Engineer: The target is an SRPBCC domain-containing protein from Streptomyces: MAREFEVRRDQDLPATPEQVWDAVATGAGNLGWLYPMEVEPRVGGKATRGDSTVVAWEPPHHFAVRATQDGGFSNTLTYRIESADGGASHLRMGIHWVHTGVVDDTWNWETKTDAAEKHVDFYQHSLAGYLSHFAGRPAVYVKAGRDECTDDPADFAALRR

The starting design is an 88-residue minibinder: GPPENYEENLPGYPPVEESARAAMRARFGDVPHSVRIMIFRYRDPEGRLRVYVEVIIQAYAEENPPPPADLEEIADAAIDEVFARLRQ

Predicted structure:
Amino acid sequence: MAREFEVRRDQDLPATPEQVWDAVATGAGNLGWLYPMEVEPRVGGKATRGDSTVVAWEPPHHFAVRATQDGGFSNTLTYRIESADGGASHLRMGIHWVHTGVVDDTWNWETKTDAAEKHVDFYQHSLAGYLSHFAGRPAVYVKAGRDECTDDPADFAALRR
Amino acid sequence: GPPENYEENLPGYPPVEESARAAMRARFGDVPHSVRIMIFRYRDPEGRLRVYVEVIIQAYAEENPPPPADLEEIADAAIDEVFARLRQ
Repeated sequence: MAREFEVRRDQDLPATPEQVWDAVATGAGNLGWLYPMEVEPRVGGKATRGDSTVVAWEPPHHFAVRATQDGGFSNTLTYRIESADGGASHLRMGIHWVHTGVVDDTWNWETKTDAAEKHVDFYQHSLAGYLSHFAGRPAVYVKAGRDECTDDPADFAALRR
Repeated sequence: GPPENYEENLPGYPPVEESARAAMRARFGDVPHSVRIMIFRYRDPEGRLRVYVEVIIQAYAEENPPPPADLEEIADAAIDEVFARLRQ
């Protein structure tokens, strides 16, 4: 029996549909707000977002990619862009997960869905910032990451203070 | 990249983001940029509590863009500062 999860977010963006398209559907645009991506601009094309395939390509209105994994899991990211007044746009973004296999502890469905919501919120904020201040500018992008053990859960609460 | 099983995150950390932006200005002047810090708490497979820190810097210069290695140095210093604050 299939399990499904979906996150949907709406944004009003101070950018034309073409500017929003360039931000979400091109490698150069993704560097300004998300992470490096390459995409073949056609249905059936490949994208480097999780080794995915383009399933919708209708510039400047509809871009979607889908990644699949063994065991019956799929993850579809969808962008739908509509014109709004004053040269602005309304963006509908969505993530849709389908799992047709037996869901076991390695999937930990509740933790993964909570994580997905937090990631979507973070990147929605980043996209709005990019389109408001830096739309169309080339970016030099770096990412650094590091983890360490902590002995005390209160350590994380201290960062919040 | 961030662990798939994290229990909690901070989707920004202004004190260290401000430090990193000051470092960007000190080193590169008025180059337009953004700094974003994400902090994740998770458990490894052995159940031990870990914290992952990720820093993203984007610089939007049309001429003389900052070298990526210099931005990496600023990002690494920001990670050090987050962990220093975690230990206080």

How does it sit?

Analyst: Every structure and outcome here is a prediction, not a laboratory measurement. The binder's third strand, L49 to A59, pairs backbone to backbone with the target's V140 to T150. Its second helix lies against that same stretch, while its first strand and nearby loops reach the target's helices.

Engineer: Binder Q58, on the pairing strand, touches target Y141 and hydrogen-bonds to the backbone of target L31. What would you expect Q58->H to do to binding?

Analyst: Probably strengthen it, so H58 is carried forward. It keeps both contacts, adds a hydrogen bond to the target's L34 backbone, and meets G32 and W33. A flat ring with two polar nitrogens seems to suit this site.

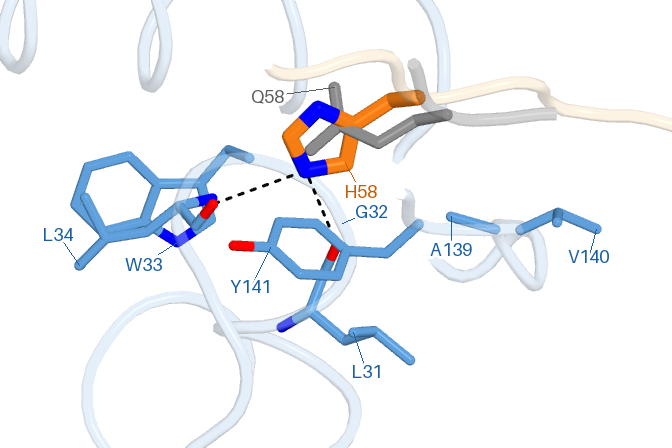
Q58->H near target L31 to L34 and Y141, with the old side chain gray, the new one orange and target residues blue. Each close-up shows one of several predicted models, with close polar atoms joined by dashes; the discussion ignores those that don't recur across predictions.

Engineer: Binder V51 pairs with target E148, and binder P68 rests on target V140. After V51->L + P68->V, does predicted binding go down?

Analyst: No, it stays level, and mutants that only tie are not kept. L51 reaches target F156, while V68 only grazes target V140 and V142.

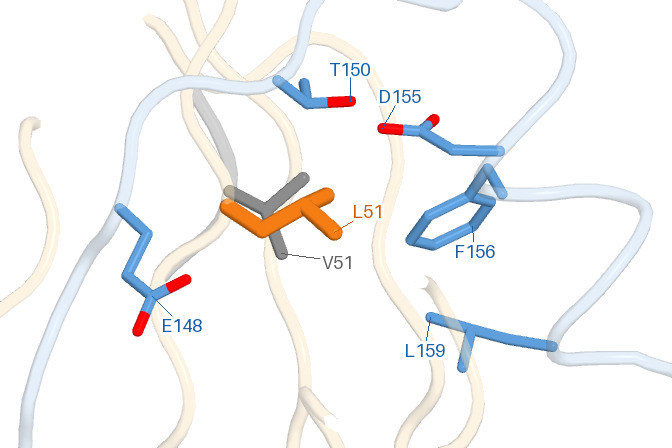
V51->L near target E148 and F156.

Engineer: Binder H58 sits against target L31 to L34, and binder D76 skims target A144 and R146. Would H58->Q + D76->L tighten or loosen the grip?

Analyst: Loosen it, the prediction says, so both are dropped. L76 stays marginal, while Q58 loses the contacts histidine added. That suggests the reversal is responsible, though this mutant doesn't isolate it.

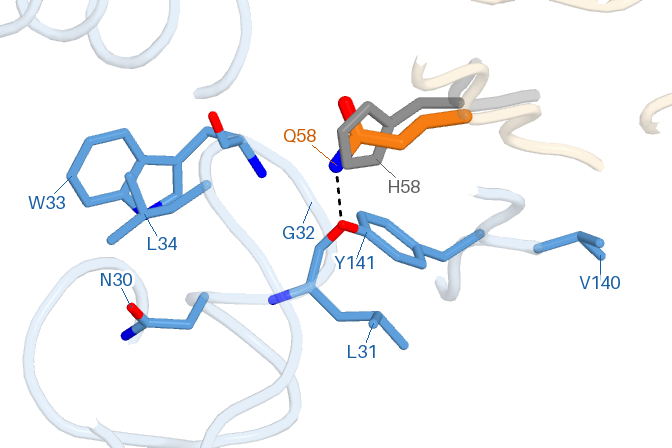
H58->Q near target L31 to L34 and Y141.

Engineer: On the binder's first strand, N9 hydrogen-bonds to target H119, and L10 touches target F156 and R160. Does N9->Y + L10->E bind more tightly than the best design so far?

Analyst: Yes, it is predicted to, and both are kept. Y9 retains the hydrogen bond and lies against target A115, K118 and H119. E10 forms a salt bridge with target K118 and touches L159. The broad ring, the charge pairing or both could explain the gain.

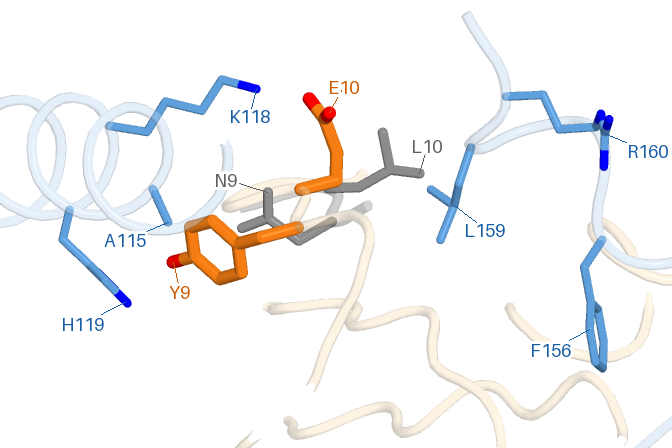
N9->Y + L10->E near target A115, K118, H119 and L159.

Engineer: Binder R36 touches target F122, and binder F83 covers target R146 to E148 and F156. Is R36->N + F83->M likely to make the binder stickier?

Analyst: No, predicted binding is unchanged. N36 still meets target F122. M83 loses target R146 and F156, but a new salt bridge from binder D76 to R146 may compensate.

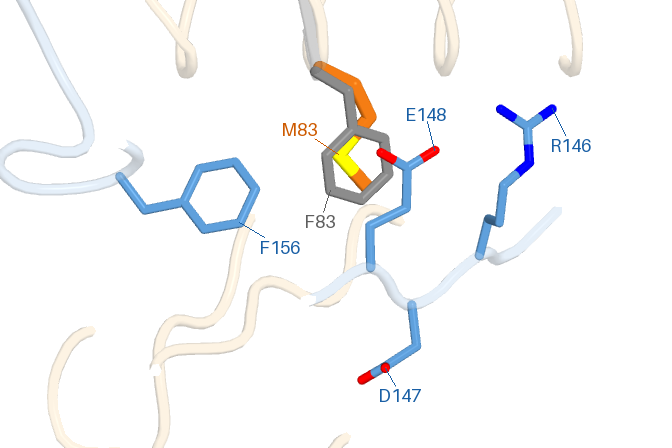
F83->M near target R146 to E148 and F156.

Engineer: Binder E10 bridges to target K118, and binder L49 contacts target T150 and F156. What should E10->Q + L49->A do to binding?

Analyst: Nothing much is expected. The salt bridge and leucine's packing disappear, while A49 keeps its backbone bond to target T150. Neither lost interaction seems essential.

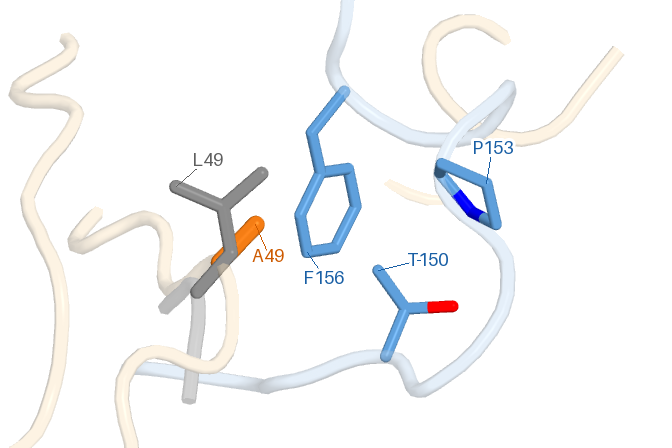
L49->A near target T150, P153 and F156.

Engineer: Binder H58 still bonds to the backbones of target L31 and L34. After H58->Q alone, does binding go down?

Analyst: Yes, predicted binding falls, so histidine stays. Glutamine keeps target L31 and Y141 but loses G32, W33 and L34. This isolates position 58 and supports the idea that the ring's fit matters.

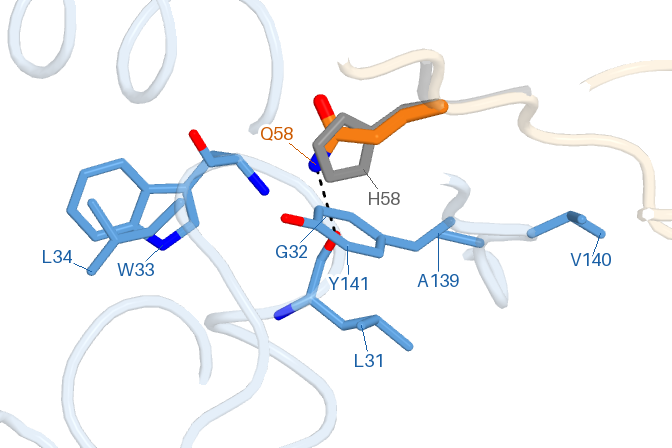
H58->Q beside target L31, G32, W33, L34 and Y141.

Engineer: Binder V53 pairs with the backbone of target R146. Would V53->I tighten or loosen the grip?

Analyst: Neither, as modelled. The pairing persists, and the extra carbon finds no new target contact.

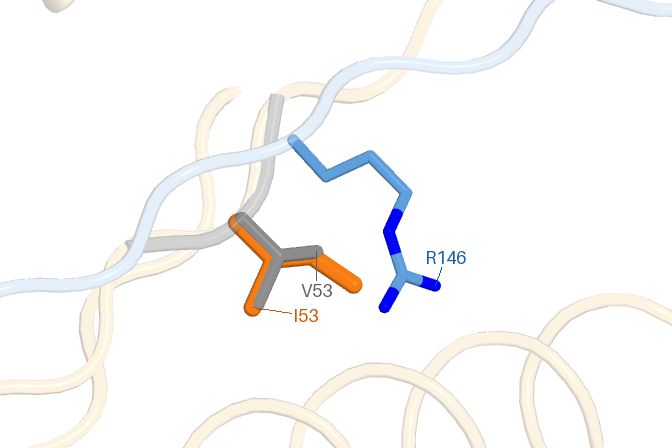
V53->I beside target R146.

Engineer: Binder E4 has a backbone hydrogen bond with target K112, and binder E72 touches target V142. Does E4->K + E72->R bind more tightly than the best design so far?

Analyst: No, computed binding is essentially unchanged. Both contacts survive the charge reversals, probably because neither depends on charge, and R72 also reaches target A144.

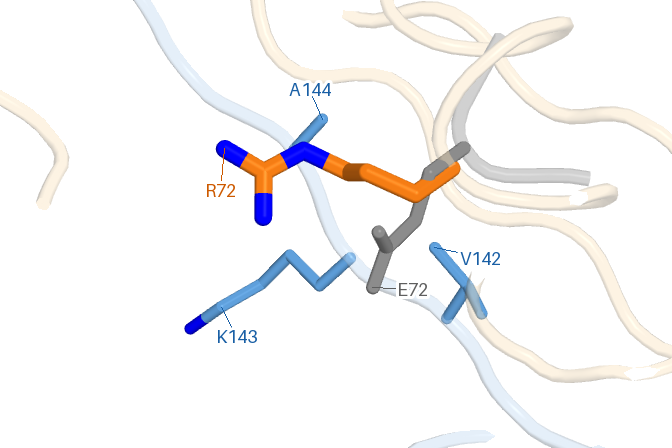
E72->R near target V142 to A144.

Engineer: Binder E54 lies against target K143, while binder Q88 has no lasting partner. Is E54->K + Q88->R likely to make it stickier?

Analyst: No, it is predicted to hold about as well. K54 still touches target K143, and R88 comes near target R161. These like charges carry no evident cost, which the contacts don't explain.

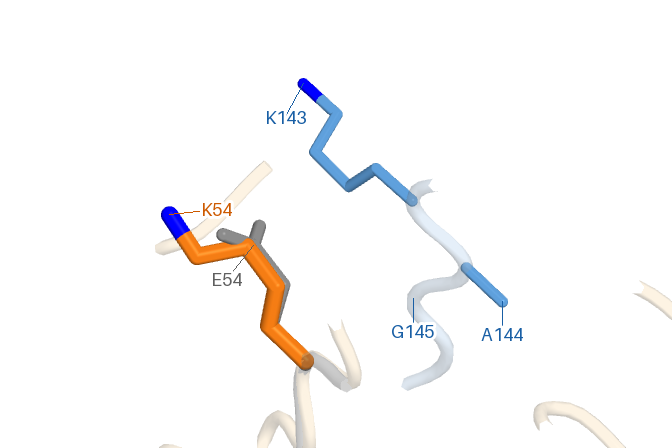
E54->K near target K143 to G145.

Engineer: Binder R36 touches target F122, and binder R48 meets target C149 and forms a salt bridge with D151. What would you expect from R36->Q + R48->E?

Analyst: Probably no change. Q36 keeps its contact, while E48 puts a like charge beside target D151. That salt bridge apparently contributes little.

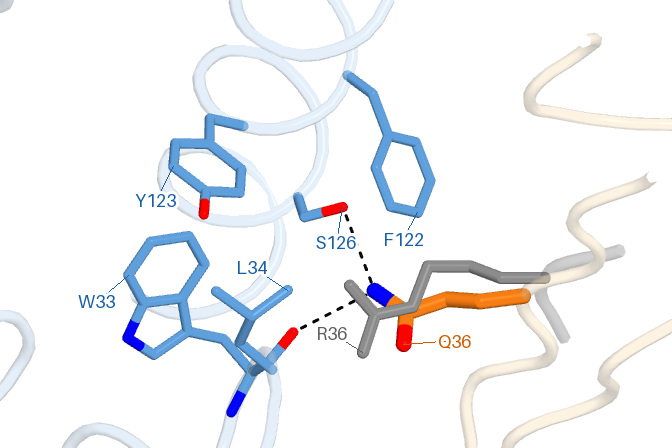
R36->Q near target F122, Y123 and S126.

Engineer: Binder Y9 hydrogen-bonds to target H119 and rests on its helix, and binder I57 pairs with and leans on target V142. After Y9->F + I57->L, does binding drop?

Analyst: No, it stays level in the prediction. F9 loses the hydrogen bond but still covers target A115, K118 and H119, so the hydroxyl looks dispensable. L57 keeps only the backbone pairing.

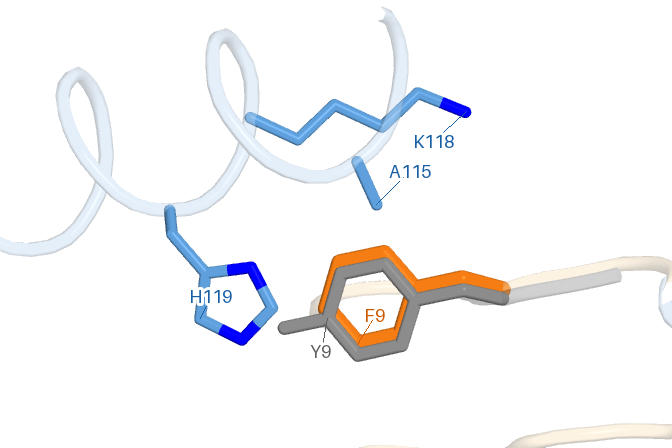
Y9->F near target A115, K118 and H119.

Engineer: Given those helix contacts of binder Y9, would Y9->K tighten or loosen the grip?

Analyst: The modelled grip loosens, so Y9 stays. Lysine still bonds to target H119 but loses K118, and binder H58 loses its bond to target L34. Since phenylalanine is tolerated, the likely problem is losing the ring or placing a positive charge near target K118.

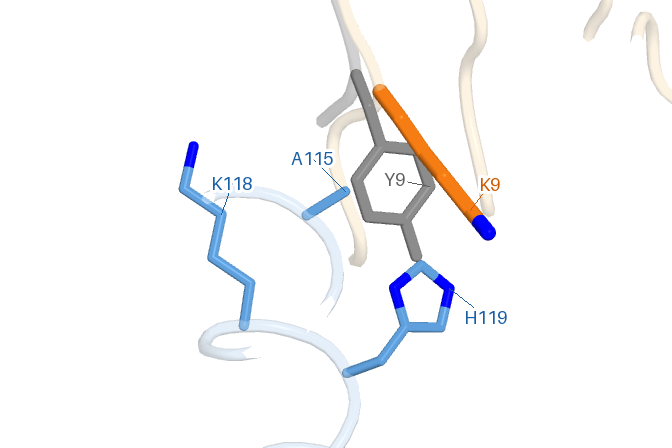
Y9->K near target A115, K118 and H119.

Engineer: Binder E72 touches target V142, and binder D76 brushes target A144 and R146. Does E72->S + D76->S bind more tightly than the best design so far?

Analyst: No, predicted binding is much the same. Both serines hardly reach the target, suggesting these helix positions carry little load.

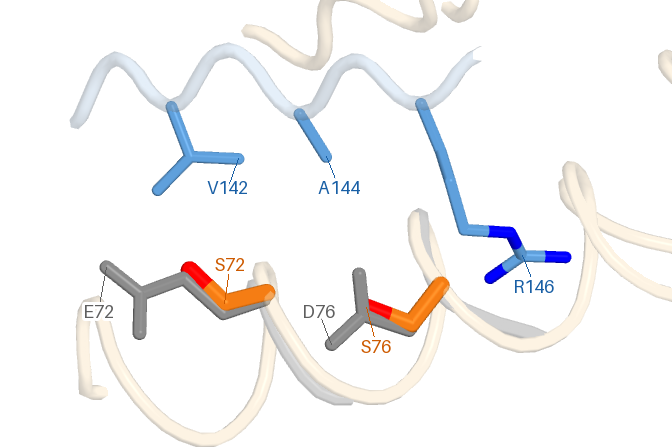
E72->S + D76->S near target V142, A144 and R146.

Engineer: Binder E54 meets target K143, and binder L71 rests on target V140 and V142. Is E54->Q + L71->V likely to be stickier?

Analyst: No change is predicted. Q54 keeps its contact, and the shorter V71 retains only target V142, which seems sufficient.

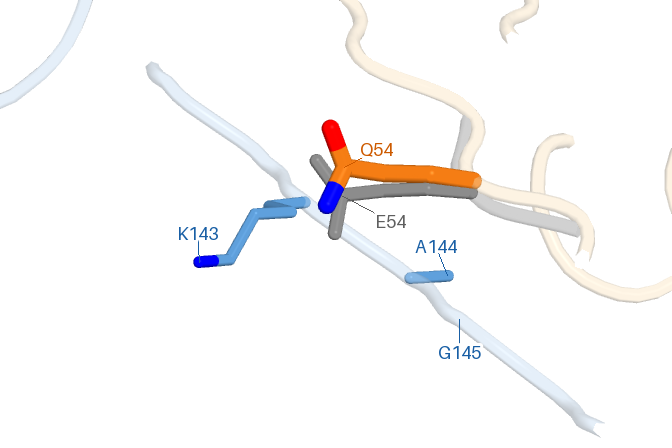
E54->Q near target K143 to G145.

Engineer: In a binder loop, E62 grazes target R137 and P138. What should E62->F do to binding?

Analyst: Probably nothing, going by the prediction. The ring settles on target R137, but binder H58 loses its packing against target L34, perhaps offsetting that.

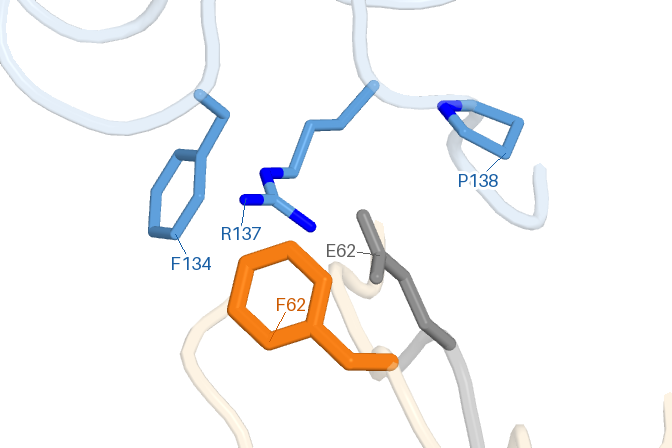
E62->F near target F134, R137 and P138.

Engineer: On the binder's second strand, I37 has no consistent target contact, and M38 just reaches target H119. After I37->V + M38->R, does binding go down?

Analyst: No, predicted binding goes up instead, and both are kept. R38 hydrogen-bonds to target H119 and lies against F122, while binder R36 gains target H125 and S126. Arginine's long stem and polar tip plausibly help, since V37 still has no stable contact, but neither mutation is tested alone.

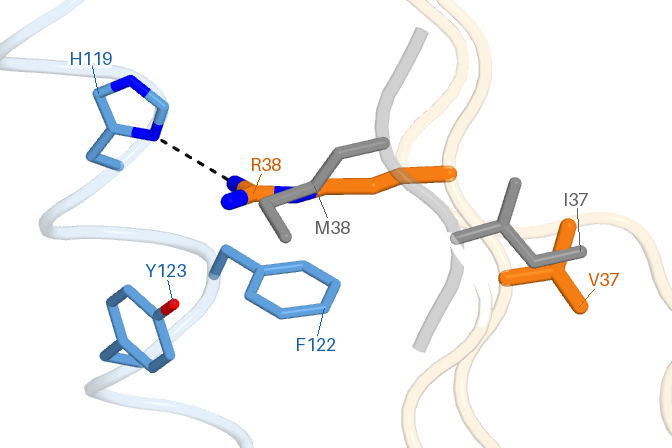
I37->V + M38->R near target H119, F122 and Y123.

Engineer: Which design is best overall?

Analyst: The one carrying N9->Y + L10->E + I37->V + M38->R + Q58->H: GPPENYEEYEPGYPPVEESARAAMRARFGDVPHSVRVRIFRYRDPEGRLRVYVEVIIHAYAEENPPPPADLEEIADAAIDEVFARLRQ

It is predicted to bind far better than the start, with a confidently modelled interface.

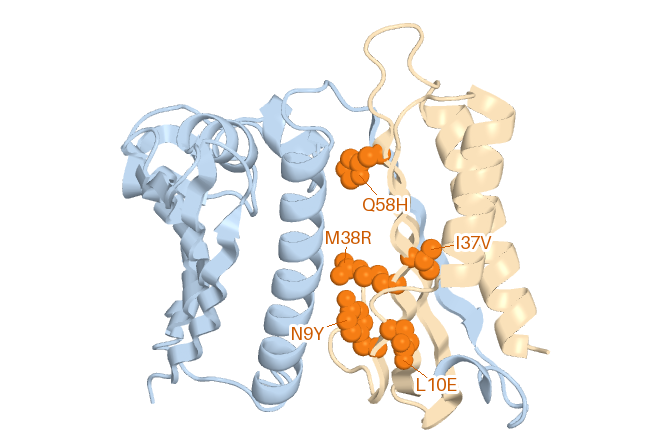
The final complex, with the target pale blue, the binder pale orange and side chains that differ from the start as orange spheres.

Engineer: So what does this target want from a binder?

Analyst: The predictions favor a strand paired with target V140 to T150, backed by a helix where binder I79 and F83 pack and D80 and R87 form salt bridges. Several side chains along that strand can vary, but binder position 58 favors histidine against target L31 to L34.

Facing the target helix around K118 to F122, the predictions favor an aromatic ring at binder position 9 and, less certainly, arginine at 38 alongside valine at 37. They argue against glutamine at 58 and lysine at 9, and show no gain from extra bulk at 53 or 62, or from the mutants reversing charge at 4, 48, 54 and 72.